User: The target is a Colletotrichum protein annotated as containing a ubiquitin 3 binding protein But2 C-terminal domain, possibly just one domain of it: MQLTNILIAALAAAASAAARTTPSARRFAAPNPNCRIVPASDINFGVADLASGTVVTKVLTFPVGSASAGSCQLIGAFAEGFPIDQGGGDLARLDVRALGGPAPGSLVGSFGPLKVAGDAVVEDTVQFINSFQCAESLSFEFAVANDAGVDEDINVAFTASHLGGFFVLVGDQCE

The starting binder is a nanobody: DVQLQASGGGSVQAGGSLRLSCVASQNISSDVAMGWYRQVPGSQRERVALIFDEYTIYAGSVEGRFTISRDNAKNSIYLQMNNLKPEDSAVYYCRAIAGESYWGQGTQVTVSS

Predicted complex (target, then binder):
Amino acid sequence: MQLTNILIAALAAAASAAARTTPSARRFAAPNPNCRIVPASDINFGVADLASGTVVTKVLTFPVGSASAGSCQLIGAFAEGFPIDQGGGDLARLDVRALGGPAPGSLVGSFGPLKVAGDAVVEDTVQFINSFQCAESLSFEFAVANDAGVDEDINVAFTASHLGGFFVLVGDQCE
Amino acid sequence: DVQLQASGGGSVQAGGSLRLSCVASQNISSDVAMGWYRQVPGSQRERVALIFDEYTIYAGSVEGRFTISRDNAKNSIYLQMNNLKPEDSAVYYCRAIAGESYWGQGTQVTVSS
Repeated sequence: MQLTNILIAALAAAASAAARTTPSARRFAAPNPNCRIVPASDINFGVADLASGTVVTKVLTFPVGSASAGSCQLIGAFAEGFPIDQGGGDLARLDVRALGGPAPGSLVGSFGPLKVAGDAVVEDTVQFINSFQCAESLSFEFAVANDAGVDEDINVAFTASHLGGFFVLVGDQCE
Repeated sequence: DVQLQASGGGSVQAGGSLRLSCVASQNISSDVAMGWYRQVPGSQRERVALIFDEYTIYAGSVEGRFTISRDNAKNSIYLQMNNLKPEDSAVYYCRAIAGESYWGQGTQVTVSS
């Protein structure tokens, strides 16, 4: 599956909430007409696992829509330069759990850690997390992976945009 | 376009306190990550404190001495710095992560022995 720079550019068009209210030909276009990109309804993201014992998770919901049958994929896509705060370096891998479907609460994949220098992603990153049968709404809980290692605060925080976030790809031809 | 205005830096003797303020030019949702960063010349910028929603994160070197807070009504974040040490001397920057990264201009903190 190739989800590189072309998909990231198309994510920019799909992420604009204002364009969703426009009925004309100025709607967002998918990079492939048989692949629709659905951003999370909440653009703000923050997870943490602190040395103090505080754990913060984030639920993201993807409003795929009632007309969607077939395959859906969950990905993380982040362009070089995407603004982010990621603490814990190599420890900032995230676990992803489904909140619905046949096995609610099950681990469905992982993401990261991203390569970050200071305040931004340093290389284009597209990582497949898993695929599912589509449903009207898909929800997932994101958490810092529960790998005990270094006694260090771990976090990932950002606001999603056309340059980065988690997305559901709808369609069988999203390569 | 978000503009951030940082203020409150100054000179203080070790053991003293300062309070930094950062005012945003427009409303920023409480779940947008905002923070304080500092830089000593010749070093990389380091995160001092981060706030998103009700959660706060601190660098180990300042935990227990510094407190970040947010006042959404004033579009502001603050850094209360207590028991200051000479190694806290740096230029302090505020940041908002809102689709893009927005930085305030630096405010100098100088802690003398």

Where do they meet?

Model: The site spans target strands carrying Asn44, Val56, Asp85 and Asn155 to Thr159, plus loops carrying Pro83 and Asp119. The nanobody uses all three CDR loops and some framework, and its numbering is sequential, with no antibody scheme. Every structure and outcome here is computed, and none is measured.

User: The binder's Leu50, in CDR2, rests against the target's Asp85. Does binding survive Leu50 to Asn intact?

Model: No, it is predicted to weaken. The variant has no reliable placement, so its contacts are unknown. A polar amide might seem to suit an aspartate, but leucine's nonpolar bulk probably fills this space better.

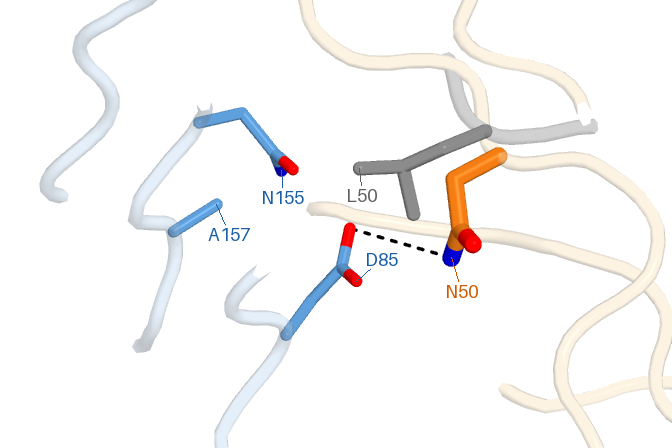
Binder Leu50 to Asn near target Asp85, Asn155 and Ala157, with the old side chain gray, the new one orange and target residues blue. In every panel, a dashed line is a polar contact in that particular model; the text follows the consensus of the predictions, so the two can differ.

User: The binder's Asp31, in CDR1, hydrogen-bonds to target Asn44 and lies near the like-charged Asp42. Does Asp31 to Gln, with Leu50 to His beside target Asp85, improve complementarity?

Model: No, predicted binding worsens sharply, with no dependable structure. Glutamine removes a possible repulsion but changes the reach to Asn44, while histidine puts a polar ring in leucine's place. Either could be responsible.

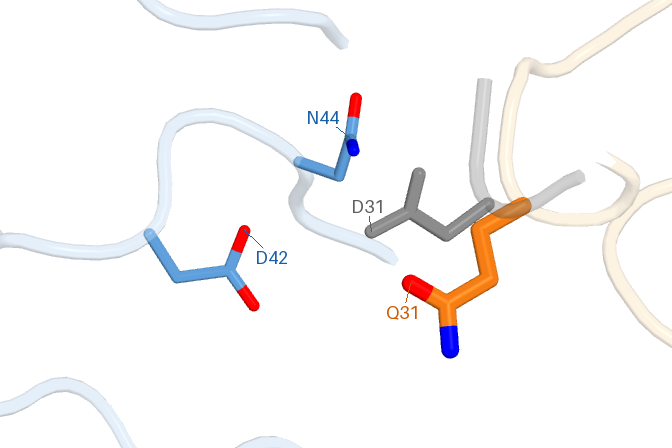
Binder Asp31 to Gln near target Asp42 and Asn44.

User: In CDR2, the binder's Tyr55 lies against target Val56. Is Tyr55 to Leu expected to be affinity-enhancing or affinity-reducing?

Model: Expected to be neither. Leucine still touches Val56, suggesting that a medium-sized nonpolar side chain suffices for that contact. The working design, meaning the best so far, remains the starting one.

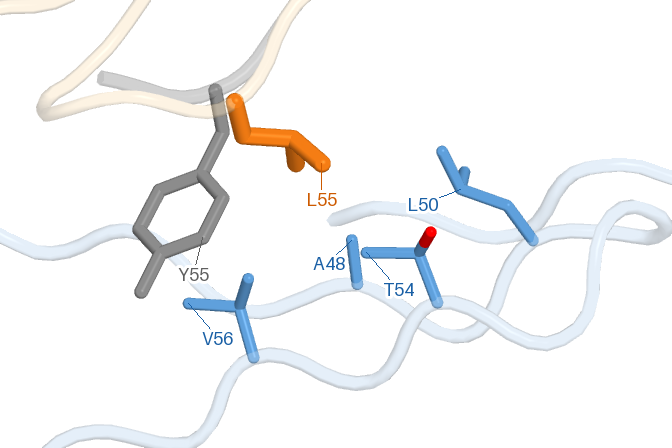
Binder Tyr55 to Leu near target Ala48, Leu50, Thr54 and Val56.

User: Is binding preserved with Tyr55 to Trp, beside target Val56, plus Ala98 to Arg in CDR3, where alanine only grazes target Thr159?

Model: No, the prediction is that it's reduced, and the docking is uncertain. Both side chains grow, so crowding is plausible at either position.

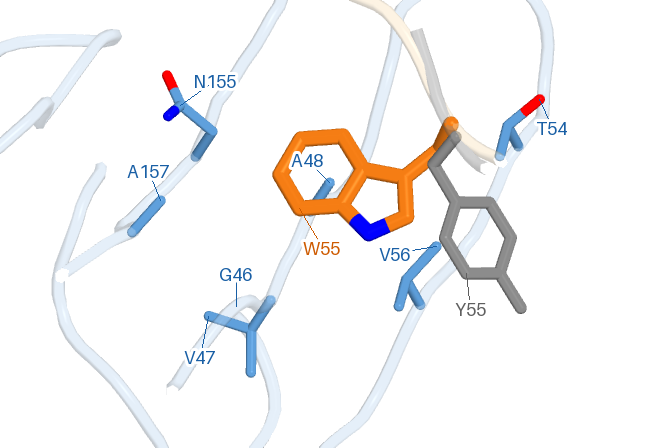
Binder Tyr55 to Trp near target Gly46, Val47, Ala48, Val56 and Asn155.

User: Is Leu50 to Asn plus Ala98 to Gln harmful or helpful? The originals touch target Asp85 and, faintly, Thr159.

Model: Harmful, going by the prediction, which yields no trustworthy contacts. Asn50 already does worse alone, so this shows only that Gln98 fails to rescue it.

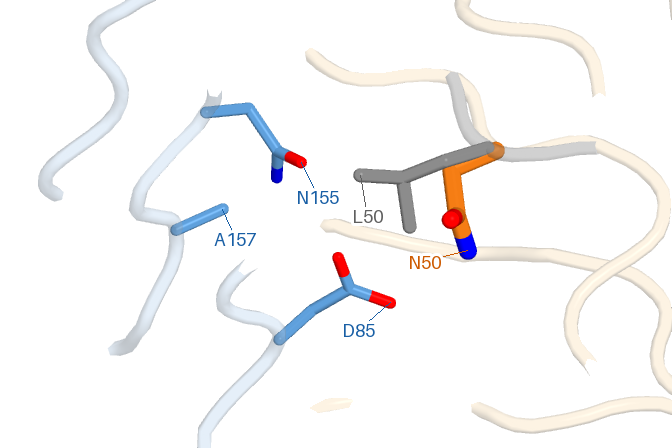
Binder Leu50 to Asn near target Asp85, Asn155 and Ala157, with the variant overlaid on the earlier design's pose.

User: In CDR3, the binder's Arg95 leans on target Asp119 and hydrogen-bonds to the backbone there and at Ile84. Its Ser101 touches target Pro83. Does binding survive Arg95 to Tyr with Ser101 to Phe?

Model: No, modelled binding weakens greatly, and no arrangement is convincing. Losing a positive hydrogen-bond donor beside an aspartate could be costly, but this pair alone cannot assign blame.

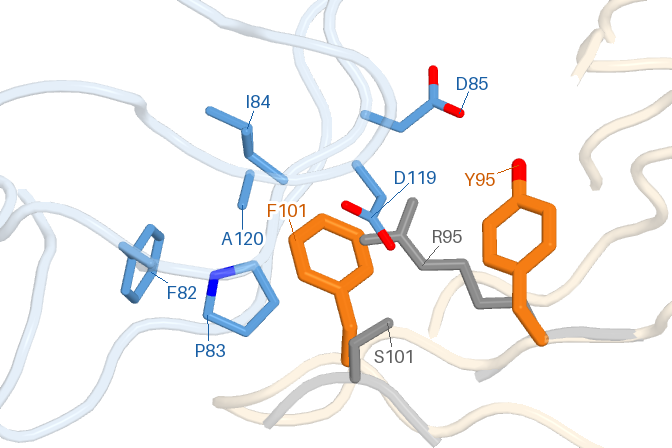
Binder Arg95 to Tyr and Ser101 to Phe near target Pro83, Ile84, Asp85 and Asp119, overlaid on the earlier design's pose.

User: Do Ala98 to Pro and Ser101 to Arg improve the fit where the originals brush target Thr159 and touch Pro83?

Model: No, computed binding worsens, leaving the placement unresolved. Proline restricts the backbone and might reshape CDR3, while arginine adds a long, charged chain near a nonpolar ring. Their effects cannot be separated.

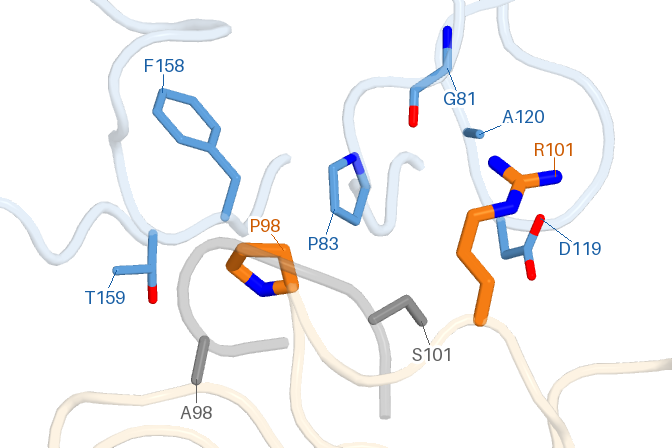
Binder Ser101 to Arg and Ala98 to Pro near target Pro83, Asp119 and Thr159, overlaid on the earlier design's pose.

User: The binder's Ile97, in CDR3, nestles against target Pro83 and Asp85, and its backbone hydrogen-bonds to Thr159. Should Ile97 to Tyr enhance or reduce affinity?

Model: It is expected to reduce it. No clear complex emerges, but a long, flat ring may fit poorly in a space suited to compact, branched isoleucine.

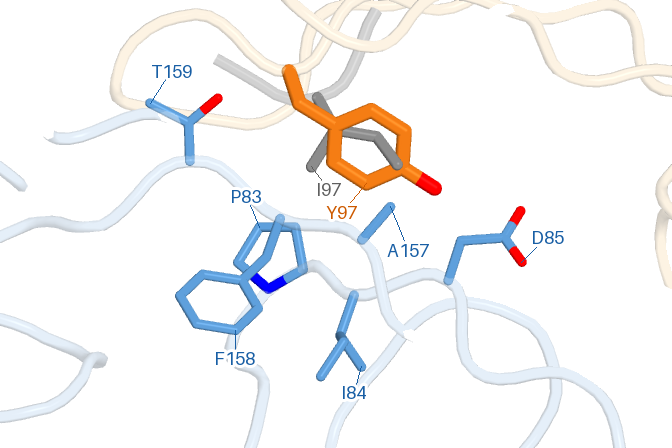
Binder Ile97 to Tyr near target Pro83, Ile84, Asp85 and Thr159.

User: Is binding preserved with Tyr55 to Asn and Ile97 to Thr, replacing the residues against target Val56 and against Pro83 and Asp85?

Model: No, it's reduced in the prediction, and the new contacts cannot be read. Threonine keeps isoleucine's branching, but both edits give smaller, polar side chains, so lost nonpolar contact at either position is a reasonable guess.

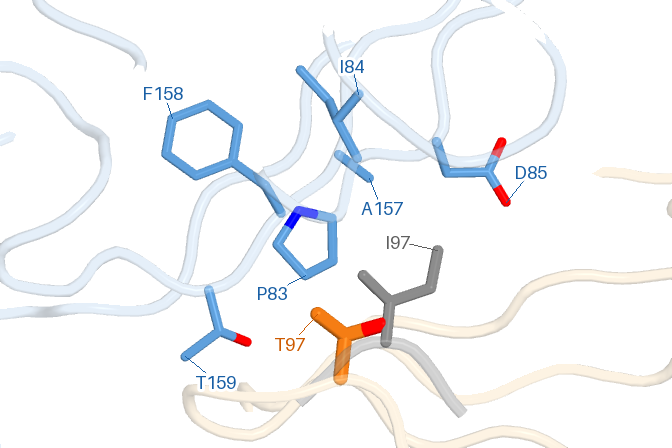
Binder Ile97 to Thr near target Pro83, Ile84, Asp85 and Thr159.

User: What about Asp31 to Asn, at the hydrogen bond to target Asn44, with Ile97 to Asp, against target Pro83 and Asp85? Harmful or helpful?

Model: Very harmful, as modelled, with no credible docking. Asp97 would put a negative charge beside the target's Asp85 and remove nonpolar surface. That makes it the likelier culprit, although Asn31 could contribute.

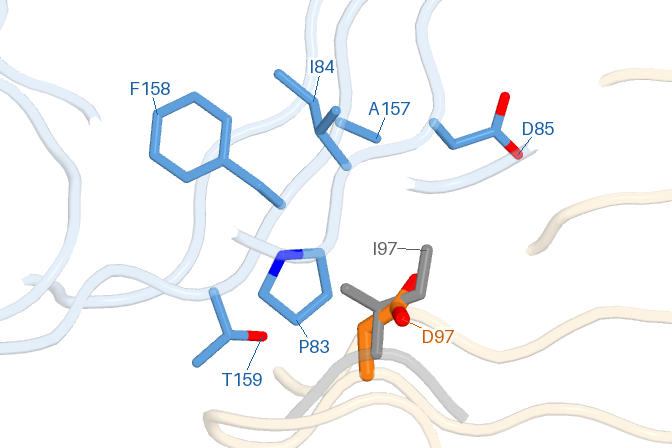
Binder Ile97 to Asp near target Pro83, Ile84, Asp85 and Thr159.

User: Does binding survive Arg95 to Tyr alone, replacing the arginine that bonds to target Ile84 and Asp119?

Model: No, it is predicted to weaken, so this edit is costly by itself. The geometry is uncertain, but tyrosine lacks the charge and multiple hydrogen-bond donors that probably suit this acidic loop.

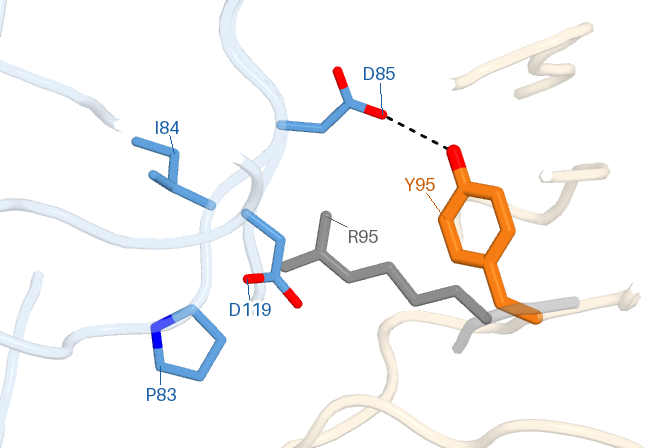
Binder Arg95 to Tyr near target Pro83, Ile84, Asp85 and Asp119.

User: And does Ser101 to Phe alone, where serine touches target Pro83, improve complementarity?

Model: Yes, predicted binding improves, and this becomes the working design. Phe101 itself makes no consistent target contact. Instead, the binder's Arg95 gains a salt bridge to Asp119, its Ile97 reaches Ile84, and its Phe52 reaches Val56. The hydrogen bonds from Asp31 to target Asn44 and from Arg95 to target Ile84 disappear, as does a close approach between binder Glu63 and the like-charged target Asp153.

The benefit seems indirect, perhaps through how CDR3 sits. If it depends on Arg95, that could explain why Phe101 is no help alongside Tyr95.

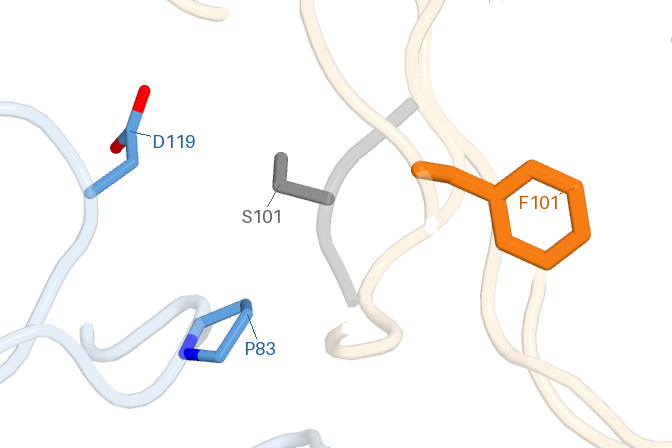
Binder Ser101 to Phe near target Pro83 and Asp119.

User: The binder's Leu50 touches target Asp85, while its Ile57, also in CDR2, touches Asn155 and the target's own Leu50. Is changing both binder residues to Thr expected to enhance or reduce affinity?

Model: Expected to reduce it substantially, with no well-defined complex. Two smaller, more polar side chains probably leave this patch poorly filled, though each one's share is unknown.

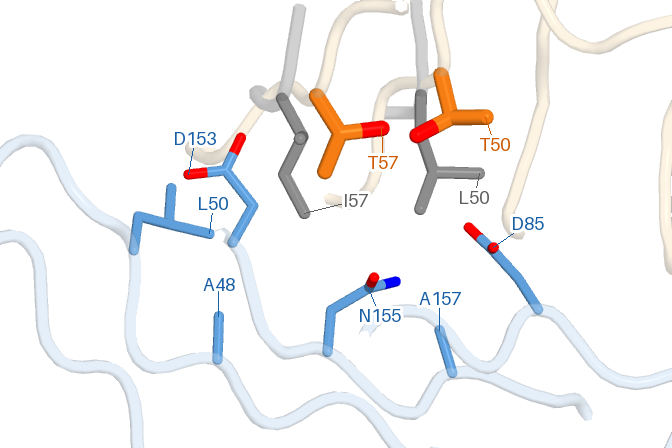
Binder Ile57 to Thr and Leu50 to Thr near target Ala48, Leu50, Asp85 and Asn155.

User: The binder's Phe52, in CDR2, now lies against target Gly46 and Val56. Is binding preserved in the Phe52 to Thr variant?

Model: Preserved and improved, the prediction says, so Thr52 joins Phe101 in the working design. Threonine has no lasting target contact, but the nanobody shifts. Its Glu54 meets target Val56, its Tyr55 meets Ala48, and its Asp31 regains the hydrogen bond to Asn44. The large ring may have kept its neighbors from settling against the strands.

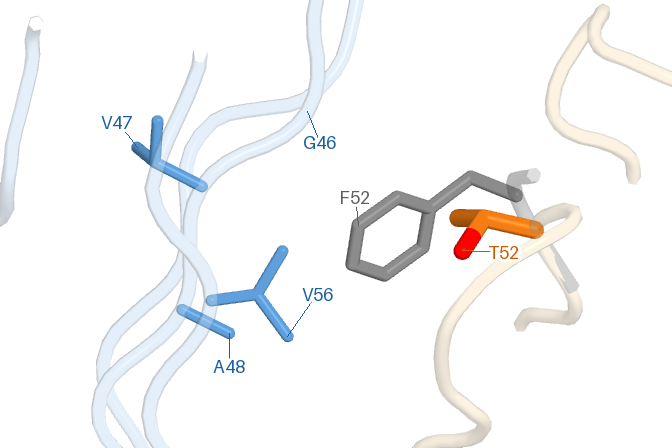
Binder Phe52 to Thr near target Gly46, Val47, Ala48 and Val56.

User: The binder's Glu54 touches target Val56, and its Gly99, in CDR3, just skims Pro83. Is Glu54 to Gly with Gly99 to His harmful or helpful?

Model: Helpful, according to the prediction, and both enter the working design. His99 rests against target Pro83 and Leu163 and hydrogen-bonds to Ser161. Gly54 hardly reaches Val56, while the binder's Tyr55 gains a hydrogen bond to target Asn155. Histidine offers both a ring face and polar nitrogens, which suits that mixed patch, and glycine may let CDR2 adjust. Neither is tested alone, so the credit stays with the pair.

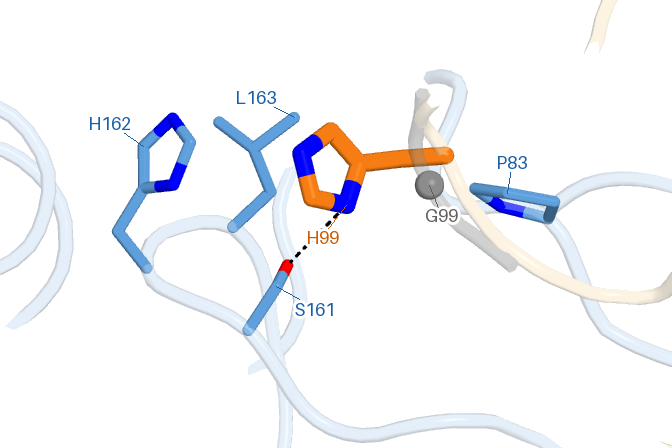
Binder Gly99 to His near target Pro83, Ser161, His162 and Leu163.

User: The binder's Asp31 sits against target Asn44, and its Ile57 against target Leu50, Asp153 and Asn155. Does binding survive Asp31 to Phe with Ile57 to Leu?

Model: No, computed binding weakens markedly and the placement becomes unreliable, so neither edit is kept. Phenylalanine brings a large nonpolar ring to a polar spot, and leucine branches differently from isoleucine. Either could disturb the fit.

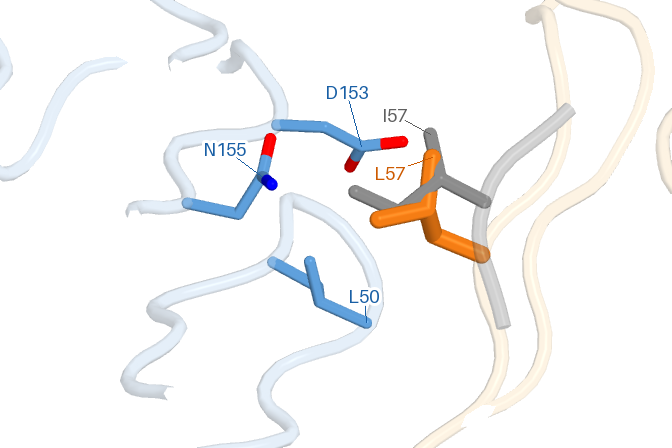
Binder Ile57 to Leu near target Leu50, Asp153 and Asn155.

User: Which design is best overall?

Model: The one carrying Phe52 to Thr, Glu54 to Gly, Gly99 to His and Ser101 to Phe. It is predicted to bind far better than the start, with moderate confidence in its interface.

Its sequence is: DVQLQASGGGSVQAGGSLRLSCVASQNISSDVAMGWYRQVPGSQRERVALITDGYTIYAGSVEGRFTISRDNAKNSIYLQMNNLKPEDSAVYYCRAIAHEFYWGQGTQVTVSS

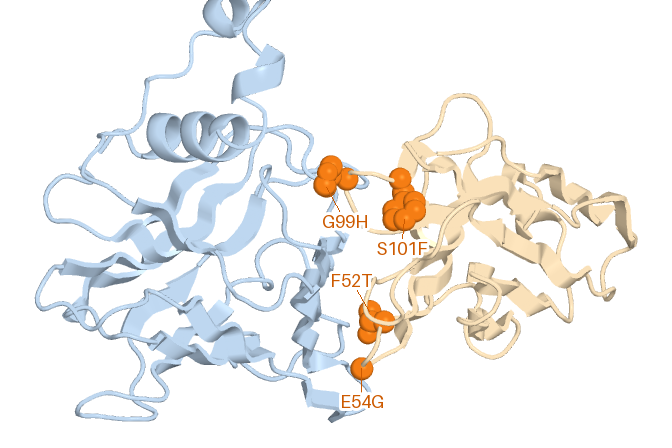
The whole final complex, with the target pale blue, the binder pale orange and side chains that differ from the start as orange spheres.

User: What does this target want from a binder?

Model: The predictions favor polar partners for its aspartates. The binder's Arg95 forms a salt bridge with target Asp119, which Trp103 also hydrogen-bonds, while framework Arg47 and Tyr37 engage target Asp85. Of these, only Arg95 is tested by an edit.

Around them, the predictions favor aliphatic side chains at binder Leu50 and Ile97, the latter touching target Ile84, Asp85 and Phe158 and bonding through its backbone to Thr159. Binder Tyr55 ends up spread across target Gly46 to Ala48 and Val56, with hydrogen bonds to Val47's backbone and Asn155, although leucine does about as well in the starting design. Thr52 and Phe101 appear to help indirectly, and His99, paired with Gly54, extends the interface to target Ser161 and Leu163.

Avoid Asn at binder position 50 and Tyr at 95 or 97, each predicted to hurt alone, and be wary of negative charge near target Asp85. Binder Asp31, Ile57 and Ala98 change only in pairs that fare worse, so keeping them is prudent, though their individual importance is unresolved.